Designing a nanobody against a Staphylococcus equorum DUF2513 protein

The target is the DUF2513 domain-containing protein from Staphylococcus equorum.

Target sequence: MDYFKLYETILLALRNTEIDDGYKLMKHLSYDPYIQKLRSEKDEQIIKKDIFNVVDNALTDNVIKGTRNPTMDEPVYCFKGLSTKGHKYLDLLSDDSNFKKLKKFAKKQGASISAFSLNYLLDNLLQ

Starting nanobody, numbered sequentially along the chain: EVQLVESGGGVVQPGGSLRLSCVASRITDGSISIAWYRQTPGNQRDWLATIGSGGRTSYADSVKGRFTVSRDNAKNTVYLQMNSLRPEDTALYYCRDWWVGYWGQGTLVTVSS

The predicted pose of the binder on its target:
Amino acid sequence: MDYFKLYETILLALRNTEIDDGYKLMKHLSYDPYIQKLRSEKDEQIIKKDIFNVVDNALTDNVIKGTRNPTMDEPVYCFKGLSTKGHKYLDLLSDDSNFKKLKKFAKKQGASISAFSLNYLLDNLLQ
Amino acid sequence: EVQLVESGGGVVQPGGSLRLSCVASRITDGSISIAWYRQTPGNQRDWLATIGSGGRTSYADSVKGRFTVSRDNAKNTVYLQMNSLRPEDTALYYCRDWWVGYWGQGTLVTVSS
Repeated sequence: MDYFKLYETILLALRNTEIDDGYKLMKHLSYDPYIQKLRSEKDEQIIKKDIFNVVDNALTDNVIKGTRNPTMDEPVYCFKGLSTKGHKYLDLLSDDSNFKKLKKFAKKQGASISAFSLNYLLDNLLQ
Repeated sequence: EVQLVESGGGVVQPGGSLRLSCVASRITDGSISIAWYRQTPGNQRDWLATIGSGGRTSYADSVKGRFTVSRDNAKNTVYLQMNSLRPEDTALYYCRDWWVGYWGQGTLVTVSS
């Protein structure tokens, strides 16, 4: 799974403020070509977990606006679109040259990428 | 909007069988994931079985060997075949669109002499 591609996919979805909860997000993603490709290759439980990890990191980092409320089953999410930082990150991720720079840097570091790694890379590598 | 409707619940004697149906109206993609749960009064919903995209199945230990989940994609229907039923299987049974997270209304199964 390409973490940066997943992150970009989720930000593109949440830029649409009509997607204002977790159910609408997951419904939108069920029709997304990249997500459909992942579902053909991987266990859907892993994909959904990775989607929620990206959402959680984006909320924590103030990339998206909204709330997360834990429950006994799944977290309940409410969304209010992207923050100013979120729009900036989406613009940088959507540029193929920047996307290649992020991939090269992550590979050079030889480590799995966490949400803090994305913030670090975007803040330090691309500006 | 996806709507899930369970059916097939009823009253059955111990050792009997029932087949529950979960019909997913307005689904145009046959690769959805459906999970079955059950709930007794005052308790949380217990996961029982899942059938994922591609038809892979998994079961809770409590029902393995007695319950079988299957899917007919042409009818947008998932079935839960319940065999060798016991009184402790008495519960309200739910199906759930596992990917999006929607719940059905539930269908009651009562196992009693």

Every structure and every verdict on binding here comes from computation, not from experiment.

1. What happens with D29E in CDR1 and G101A in CDR3? Prediction: the variant ranks far lower, so the starting design remains the parent sequence. Asp29 only grazes target Gln36, as Gly101 does target Tyr23, yet the model cannot place the variant reliably. Such faint contacts do not explain the drop.

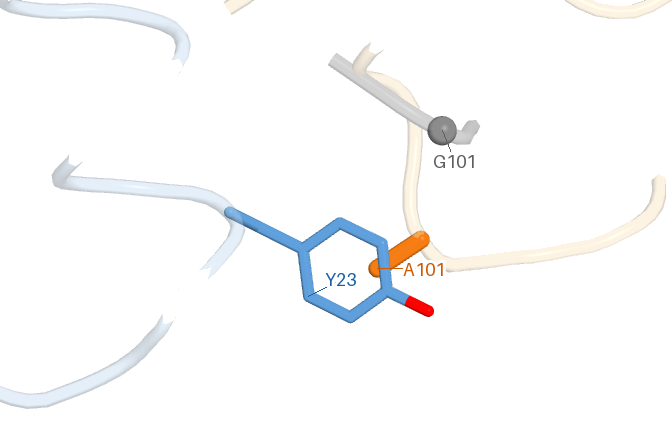
G101A overlaid on the parent's pose near target Tyr23, with the old side chain gray, the new one orange and target residues blue. The close-ups each come from a single predicted structure, whose polar contacts are dashed; only those that persist from model to model count as bonds in the text.

2. How do R56I in CDR2 and W98F in CDR3 fare together? Prediction: the modelled interface improves greatly, and both swaps enter the parent sequence. Arg56 has no stable partner, whereas Ile56 rests against target Glu41 and Lys42, perhaps suiting their hydrocarbon stems without repelling the lysine. Phe98 keeps the tryptophan's contacts with target Glu44, Gln45 and Lys48. Hydrogen bonds also appear from binder Thr50 and Ser58 to target Gln45, and from binder Ser53 to target Arg39. Neither swap can be credited alone.

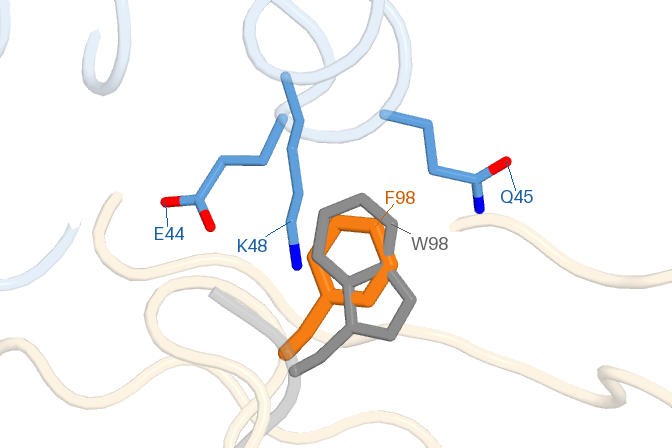
W98F with target Glu44, Gln45 and Lys48.

3. What does G101N do by itself in CDR3? Prediction: it ranks lower and is not kept. Asparagine adds only a glancing contact with target Glu74, while binder Thr50 loses its hydrogen bond to target Gln45. Binder Ser53 loses its bond to target Arg39 and its backbone bond to target Glu44, suggesting that a CDR3 change can shift how CDR2 sits.

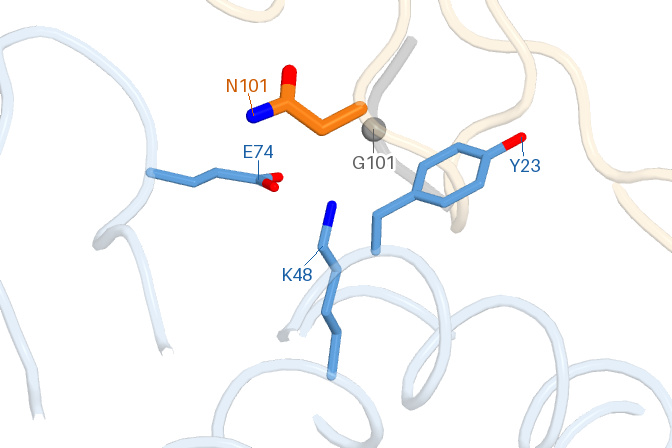
G101N with target Tyr23, Lys48 and Glu74.

4. What follows from S33P in CDR1 with I56V in CDR2? Prediction: binding is expected to weaken sharply, and the parent sequence stands. Ser33 hydrogen-bonds to target Arg39 and Glu44; proline has no hydroxyl and merely leans on that glutamate. Valine, a carbon shorter than isoleucine, no longer reaches target Glu41 and Lys42. Either loss could matter.

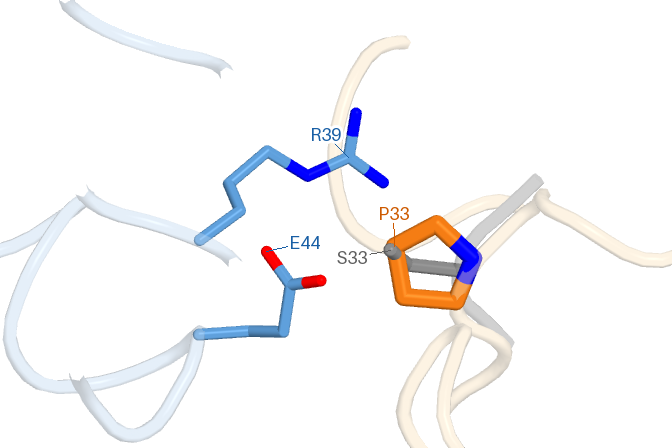
S33P with target Arg39 and Glu44.

5. How does the model respond to S31N, S58G and W99Y, one in each CDR? Prediction: it finds the variant far less likely to bind, and the swaps are dropped. In the parent, Trp99 nestles among target Met26, Ile35, Arg39, Glu44, Ile47 and Ile51, hydrogen-bonding to the methionine's backbone. Tyrosine may fill this largely hydrophobic pocket poorly, and glycine cannot make Ser58's side-chain bond to target Gln45. No dependable pose is available to check either idea.

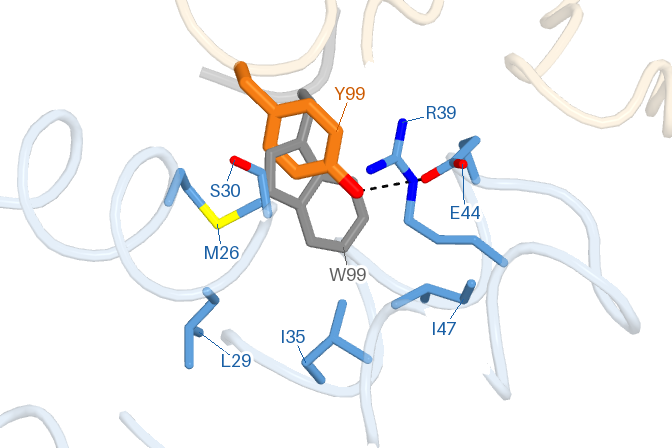
W99Y with target Met26, Ile35, Arg39, Glu44 and Ile47.

6. What if G52K puts a positive charge in CDR2? Prediction: the modelled interface deteriorates, so glycine stays. Gly52 just brushes target Glu44, while lysine lies against it and bonds to the backbone of target Arg39. However, binder Thr50 and Ser53 lose the same hydrogen bonds as in variant 3. The long side chain apparently gains contacts at its neighbours' expense.

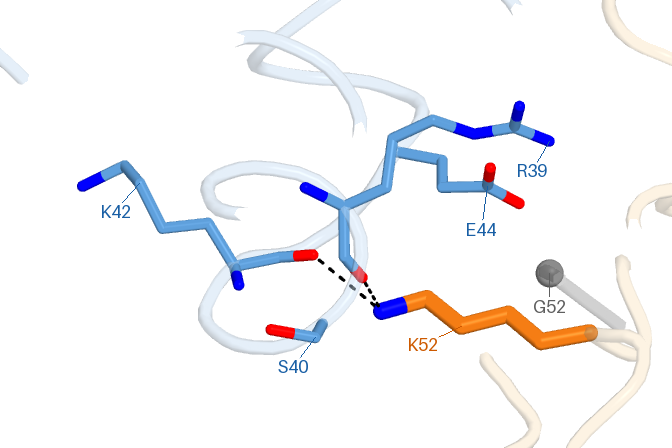
G52K with target Arg39, Ser40, Lys42 and Glu44.

7. Where does S58A in CDR2 lead, combined with W99F and V100G in CDR3? Prediction: the variant ranks far lower and is set aside, with no trustworthy pose. Alanine lacks the hydroxyl that bonds to target Gln45, phenylalanine lacks the ring NH suited to the backbone of target Met26, and glycine removes the side chain resting on target Tyr23 and Lys27. Their separate costs are unknown.

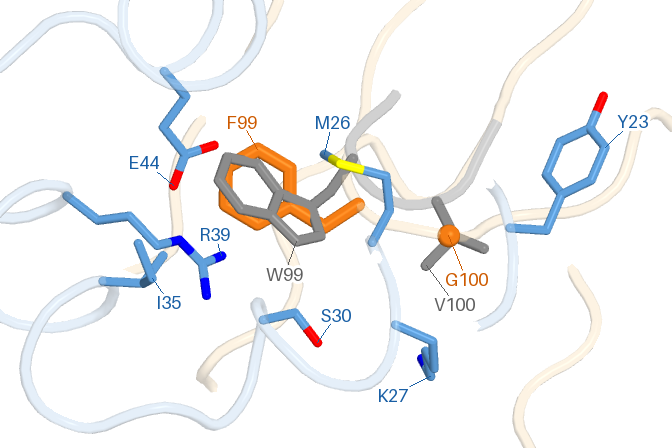
W99F and V100G with target Tyr23, Met26, Lys27, Ile35 and Arg39.

8. What comes of reshaping CDR2 with S53I, G54L and S58T? Prediction: the modelled interface deteriorates badly, and none is kept. Ile53 touches target Arg39 but gives up serine's hydrogen bonds to it and to target Glu44. Leu54 gains contact with target Ser40, while Thr58 loses the bond to target Gln45. Binder Trp99 also sheds its hydrogen bonds. Added packing seems a poor exchange for this polar network.

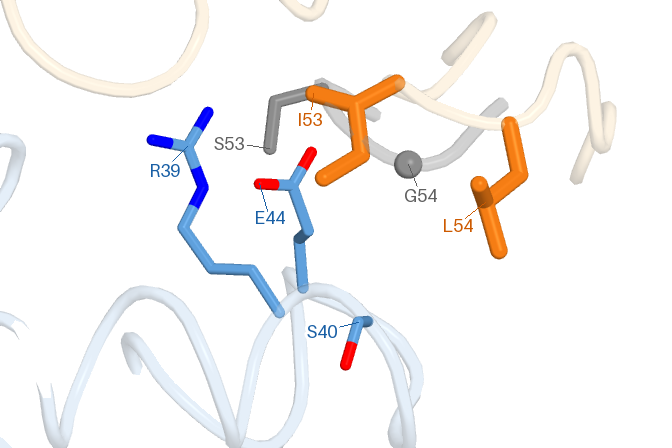
S53I and G54L with target Arg39, Ser40 and Glu44.

9. How do G52E and S58H in CDR2 fare alongside Y102F in CDR3? Prediction: by the model, binding becomes much less likely, leaving the parent sequence unchanged. No reliable pose emerges. Glu52 would bring a negative charge near target Glu44, and histidine may not reproduce Ser58's bond to target Gln45. Phe102 retains a ring that could still meet target Tyr23.

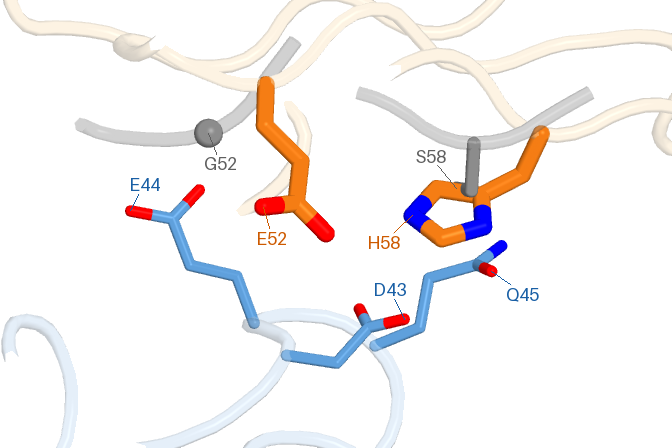
S58H and G52E with target Asp43, Glu44 and Gln45.

10. What do G101V and Y102R do at the end of CDR3? Prediction: the pair ranks far lower and is discarded. Val101 only skims target Tyr23 and Glu74, and Arg102 replaces packing against that tyrosine with a hydrogen bond. Binder Thr50 and Ser53 again lose hydrogen bonds, so the cost may lie partly in CDR2.

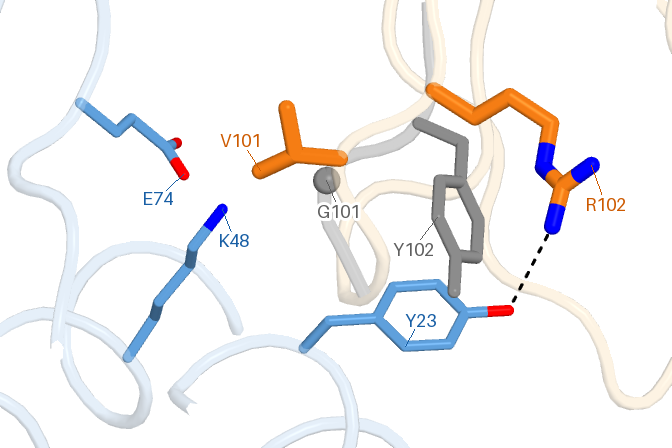
Y102R and G101V with target Tyr23, Lys48 and Glu74.

11. What if S31I in CDR1 accompanies F98W and V100G in CDR3? Prediction: the swaps are expected to weaken binding greatly and go no further. Ile31 finds no lasting partner, the restored Trp98 misses target Glu44, and Gly100 gives up valine's packing against target Tyr23 and Lys27. Binder Ser53 and Ile56 lose contacts too. With these changes mixed, the variant does not prove phenylalanine superior at position 98.

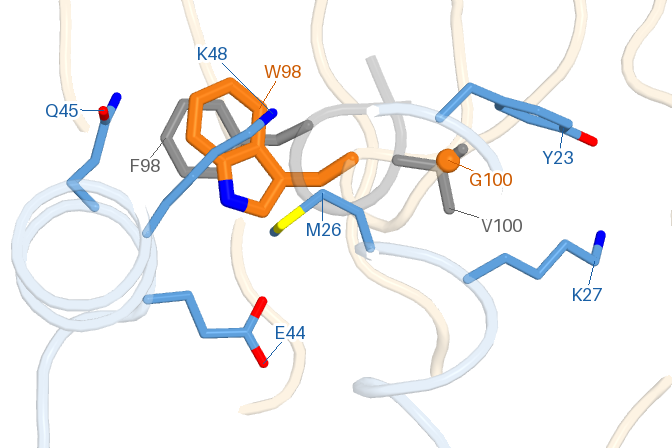
F98W and V100G with target Tyr23, Lys27, Glu44, Gln45 and Lys48.

12. How does G52D alone affect CDR2? Prediction: the variant ranks far lower, and Gly52 remains. Aspartate puts a negative charge beside target Glu44, and binder Thr50 and Ser53 lose the same bonds as with lysine. Since both charges do poorly, lack of room is a plausible shared cause, with repulsion adding to the penalty here.

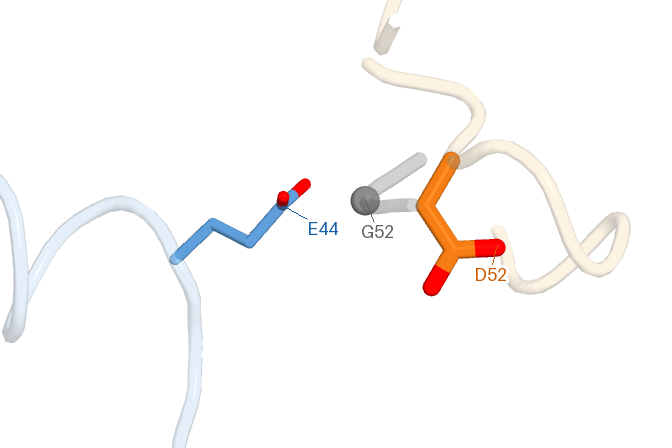
G52D with target Glu44.

13. What results from S31V and S33L in CDR1 plus V100Y in CDR3? Prediction: the model rates binding far less likely, so the parent sequence holds. Leucine cannot supply Ser33's hydrogen bonds to target Arg39 and Glu44, and tyrosine may crowd valine's place beside target Tyr23 and Lys27. Without a convincing pose, both explanations remain guesses.

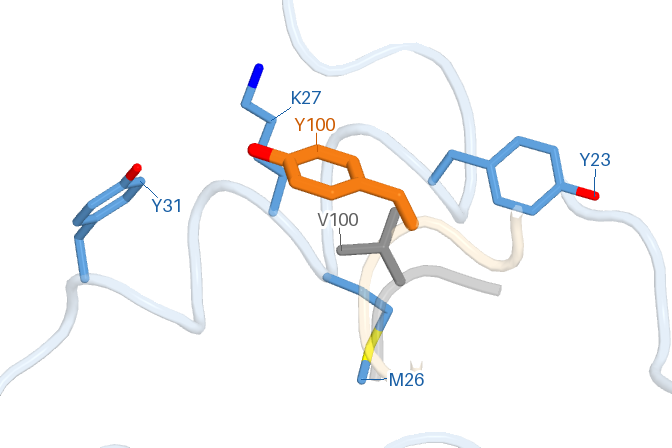
V100Y overlaid on the parent's pose with target Tyr23, Met26, Lys27 and Tyr31.

14. What do larger side chains bring, through G54M in CDR2 and V100F in CDR3? Prediction: the modelled interface deteriorates markedly, and both are dropped. Met54 reaches target Ser40, and Phe100 adds target Met26 to valine's partners. Meanwhile, binder Arg45 loses a salt bridge to target Asp73, and binder Ser58 its bond to target Gln45. The extra bulk may pull these polar pairs apart.

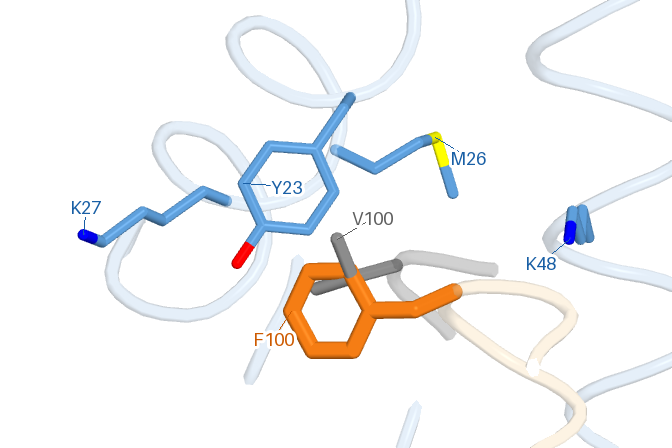
V100F with target Tyr23, Met26, Lys27 and Lys48.

15. How does Y102I in CDR3 compare with the parent sequence? Prediction: it ranks higher and is carried forward. Isoleucine lies against target Tyr23 as tyrosine does, so that contact needs no ring. Binder Thr28 and Asp29 gain hydrogen bonds to target Tyr31 and Ser30, respectively. Binder Arg96 takes over from binder Arg45 in pairing with target Asp73 and escapes the like charge of target Lys48. The smaller side chain may let the nanobody settle differently.

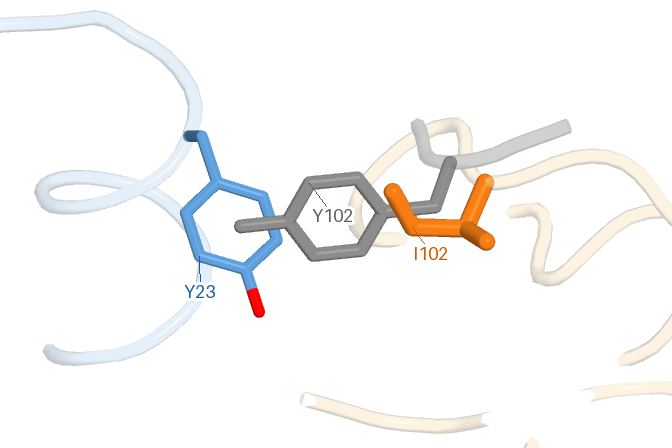
Y102I with target Tyr23.

16. What happens when T50I and G54S in CDR2 join G101N in CDR3? Prediction: binding is expected to strengthen, and all three enter the parent sequence. Ile50 trades a hydrogen bond to target Gln45 for packing, Ser54 bonds to the backbone of target Arg39 and touches target Ser40, and Asn101 rests on target Glu74. Binder Ser58 and Trp103 gain bonds to target Asp43 and Asp73, respectively, though the new CDR1 bonds vanish. G101N ranks lower alone in variant 3, so either its setting matters or its companions outweigh it.

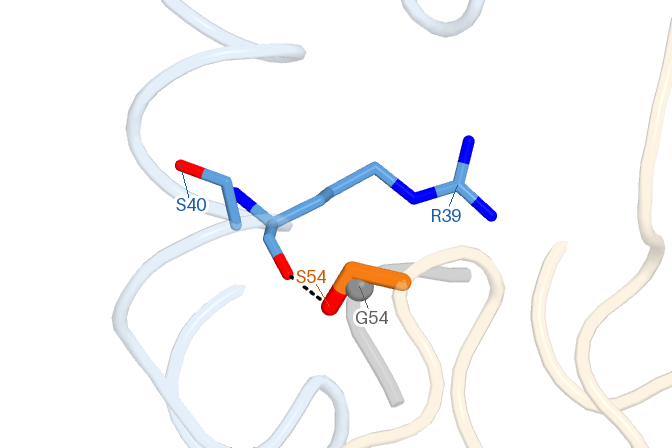
G54S with target Arg39 and Ser40.

17. What does the CDR2 reversal S54G reveal? Prediction: the variant ranks about the same, and the parent sequence keeps Ser54. Glycine gives up the bond to target Arg39, while binder Ile56 picks up contact with target Ser40. Serine therefore looks dispensable, which points to T50I, G101N or both as the source of the previous gain.

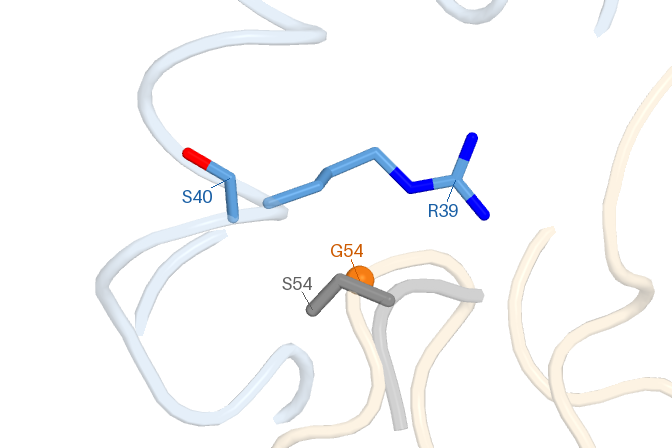
S54G with target Arg39 and Ser40.

18. How does CDR3 respond to F98H and W99N? Prediction: the variant is far less likely to bind, by the model, and is not adopted. Smaller, more polar groups replace the ring lying across target Glu44, Gln45 and Lys48 and the tryptophan reaching target Met26, Ile35, Ile47 and Ile51. Lost hydrophobic packing is a reasonable inference, although the variant's placement is uncertain.

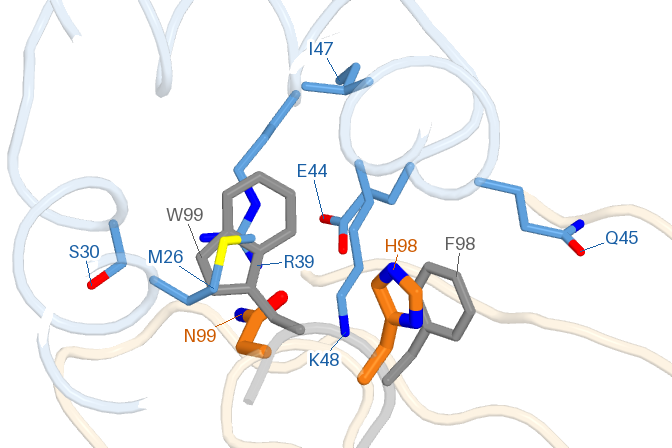
W99N and F98H overlaid on the parent's pose with target Met26, Arg39, Glu44, Gln45, Ile47 and Lys48.

19. What is the effect of R96F, F98L and N101L in CDR3? Prediction: the variant ranks far lower, and the parent sequence is retained. Phenylalanine cannot form Arg96's salt bridges to target Asp73 and Glu74, Leu101 would put a nonpolar group by that acidic loop, and Leu98 removes a flat packing surface. Lost charge pairing may contribute, but the model settles on no clear pose.

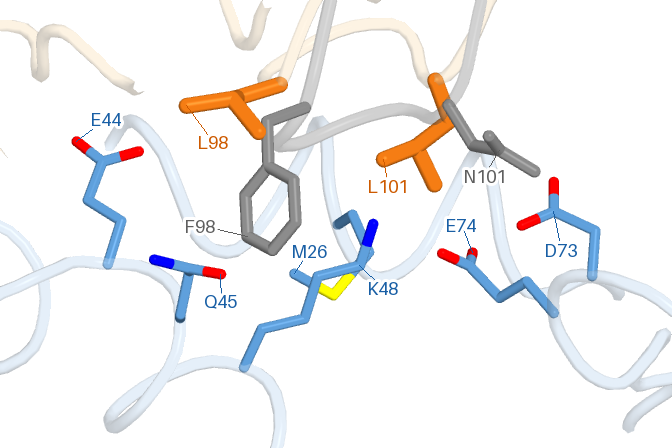
F98L and N101L overlaid on the parent's pose with target Glu44, Gln45, Lys48, Asp73 and Glu74.

The best design overall is variant 16, which carries T50I, G54S, R56I, W98F, G101N and Y102I. It ranks far higher than the start, and its interface is predicted with confidence.

Final sequence: EVQLVESGGGVVQPGGSLRLSCVASRITDGSISIAWYRQTPGNQRDWLAIIGSSGITSYADSVKGRFTVSRDNAKNTVYLQMNSLRPEDTALYYCRDFWVNIWGQGTLVTVSS

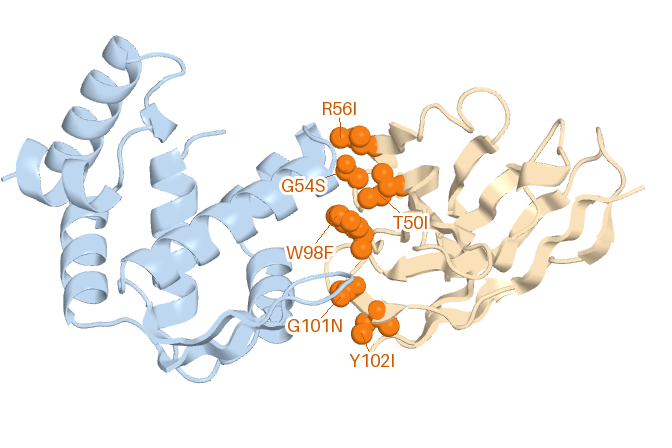
The whole final complex, with the target pale blue, the binder pale orange and side chains that differ from the start as orange spheres.

What does this target want from a binder? The predictions favor a hydrophobic CDR3 core: Trp99 in the pocket lined by target Met26, Ile35, Ile47 and Ile51, an aromatic residue at 98 across target Glu44, Gln45 and Lys48, and compact Val100 against target Tyr23 and Lys27. Every variant replacing Trp99 or Val100 ranks far lower, although each includes other swaps. Isoleucine is preferred to tyrosine at binder position 102, and positive Arg96 complements target Asp73 and Glu74.

In CDR1 and CDR2, the predictions favor small hydrogen-bonding side chains: Ser33 and Ser53 for target Arg39 and Glu44, and Ser58 for target Asp43 and Gln45. Binder Ile50 and Ile56 supply packing around them, and position 54 accepts serine or glycine. The model disfavors replacing binder Gly52 with a charged residue, especially an acidic one, and generally disfavors added bulk that wins a local contact while disrupting the serines' hydrogen bonds.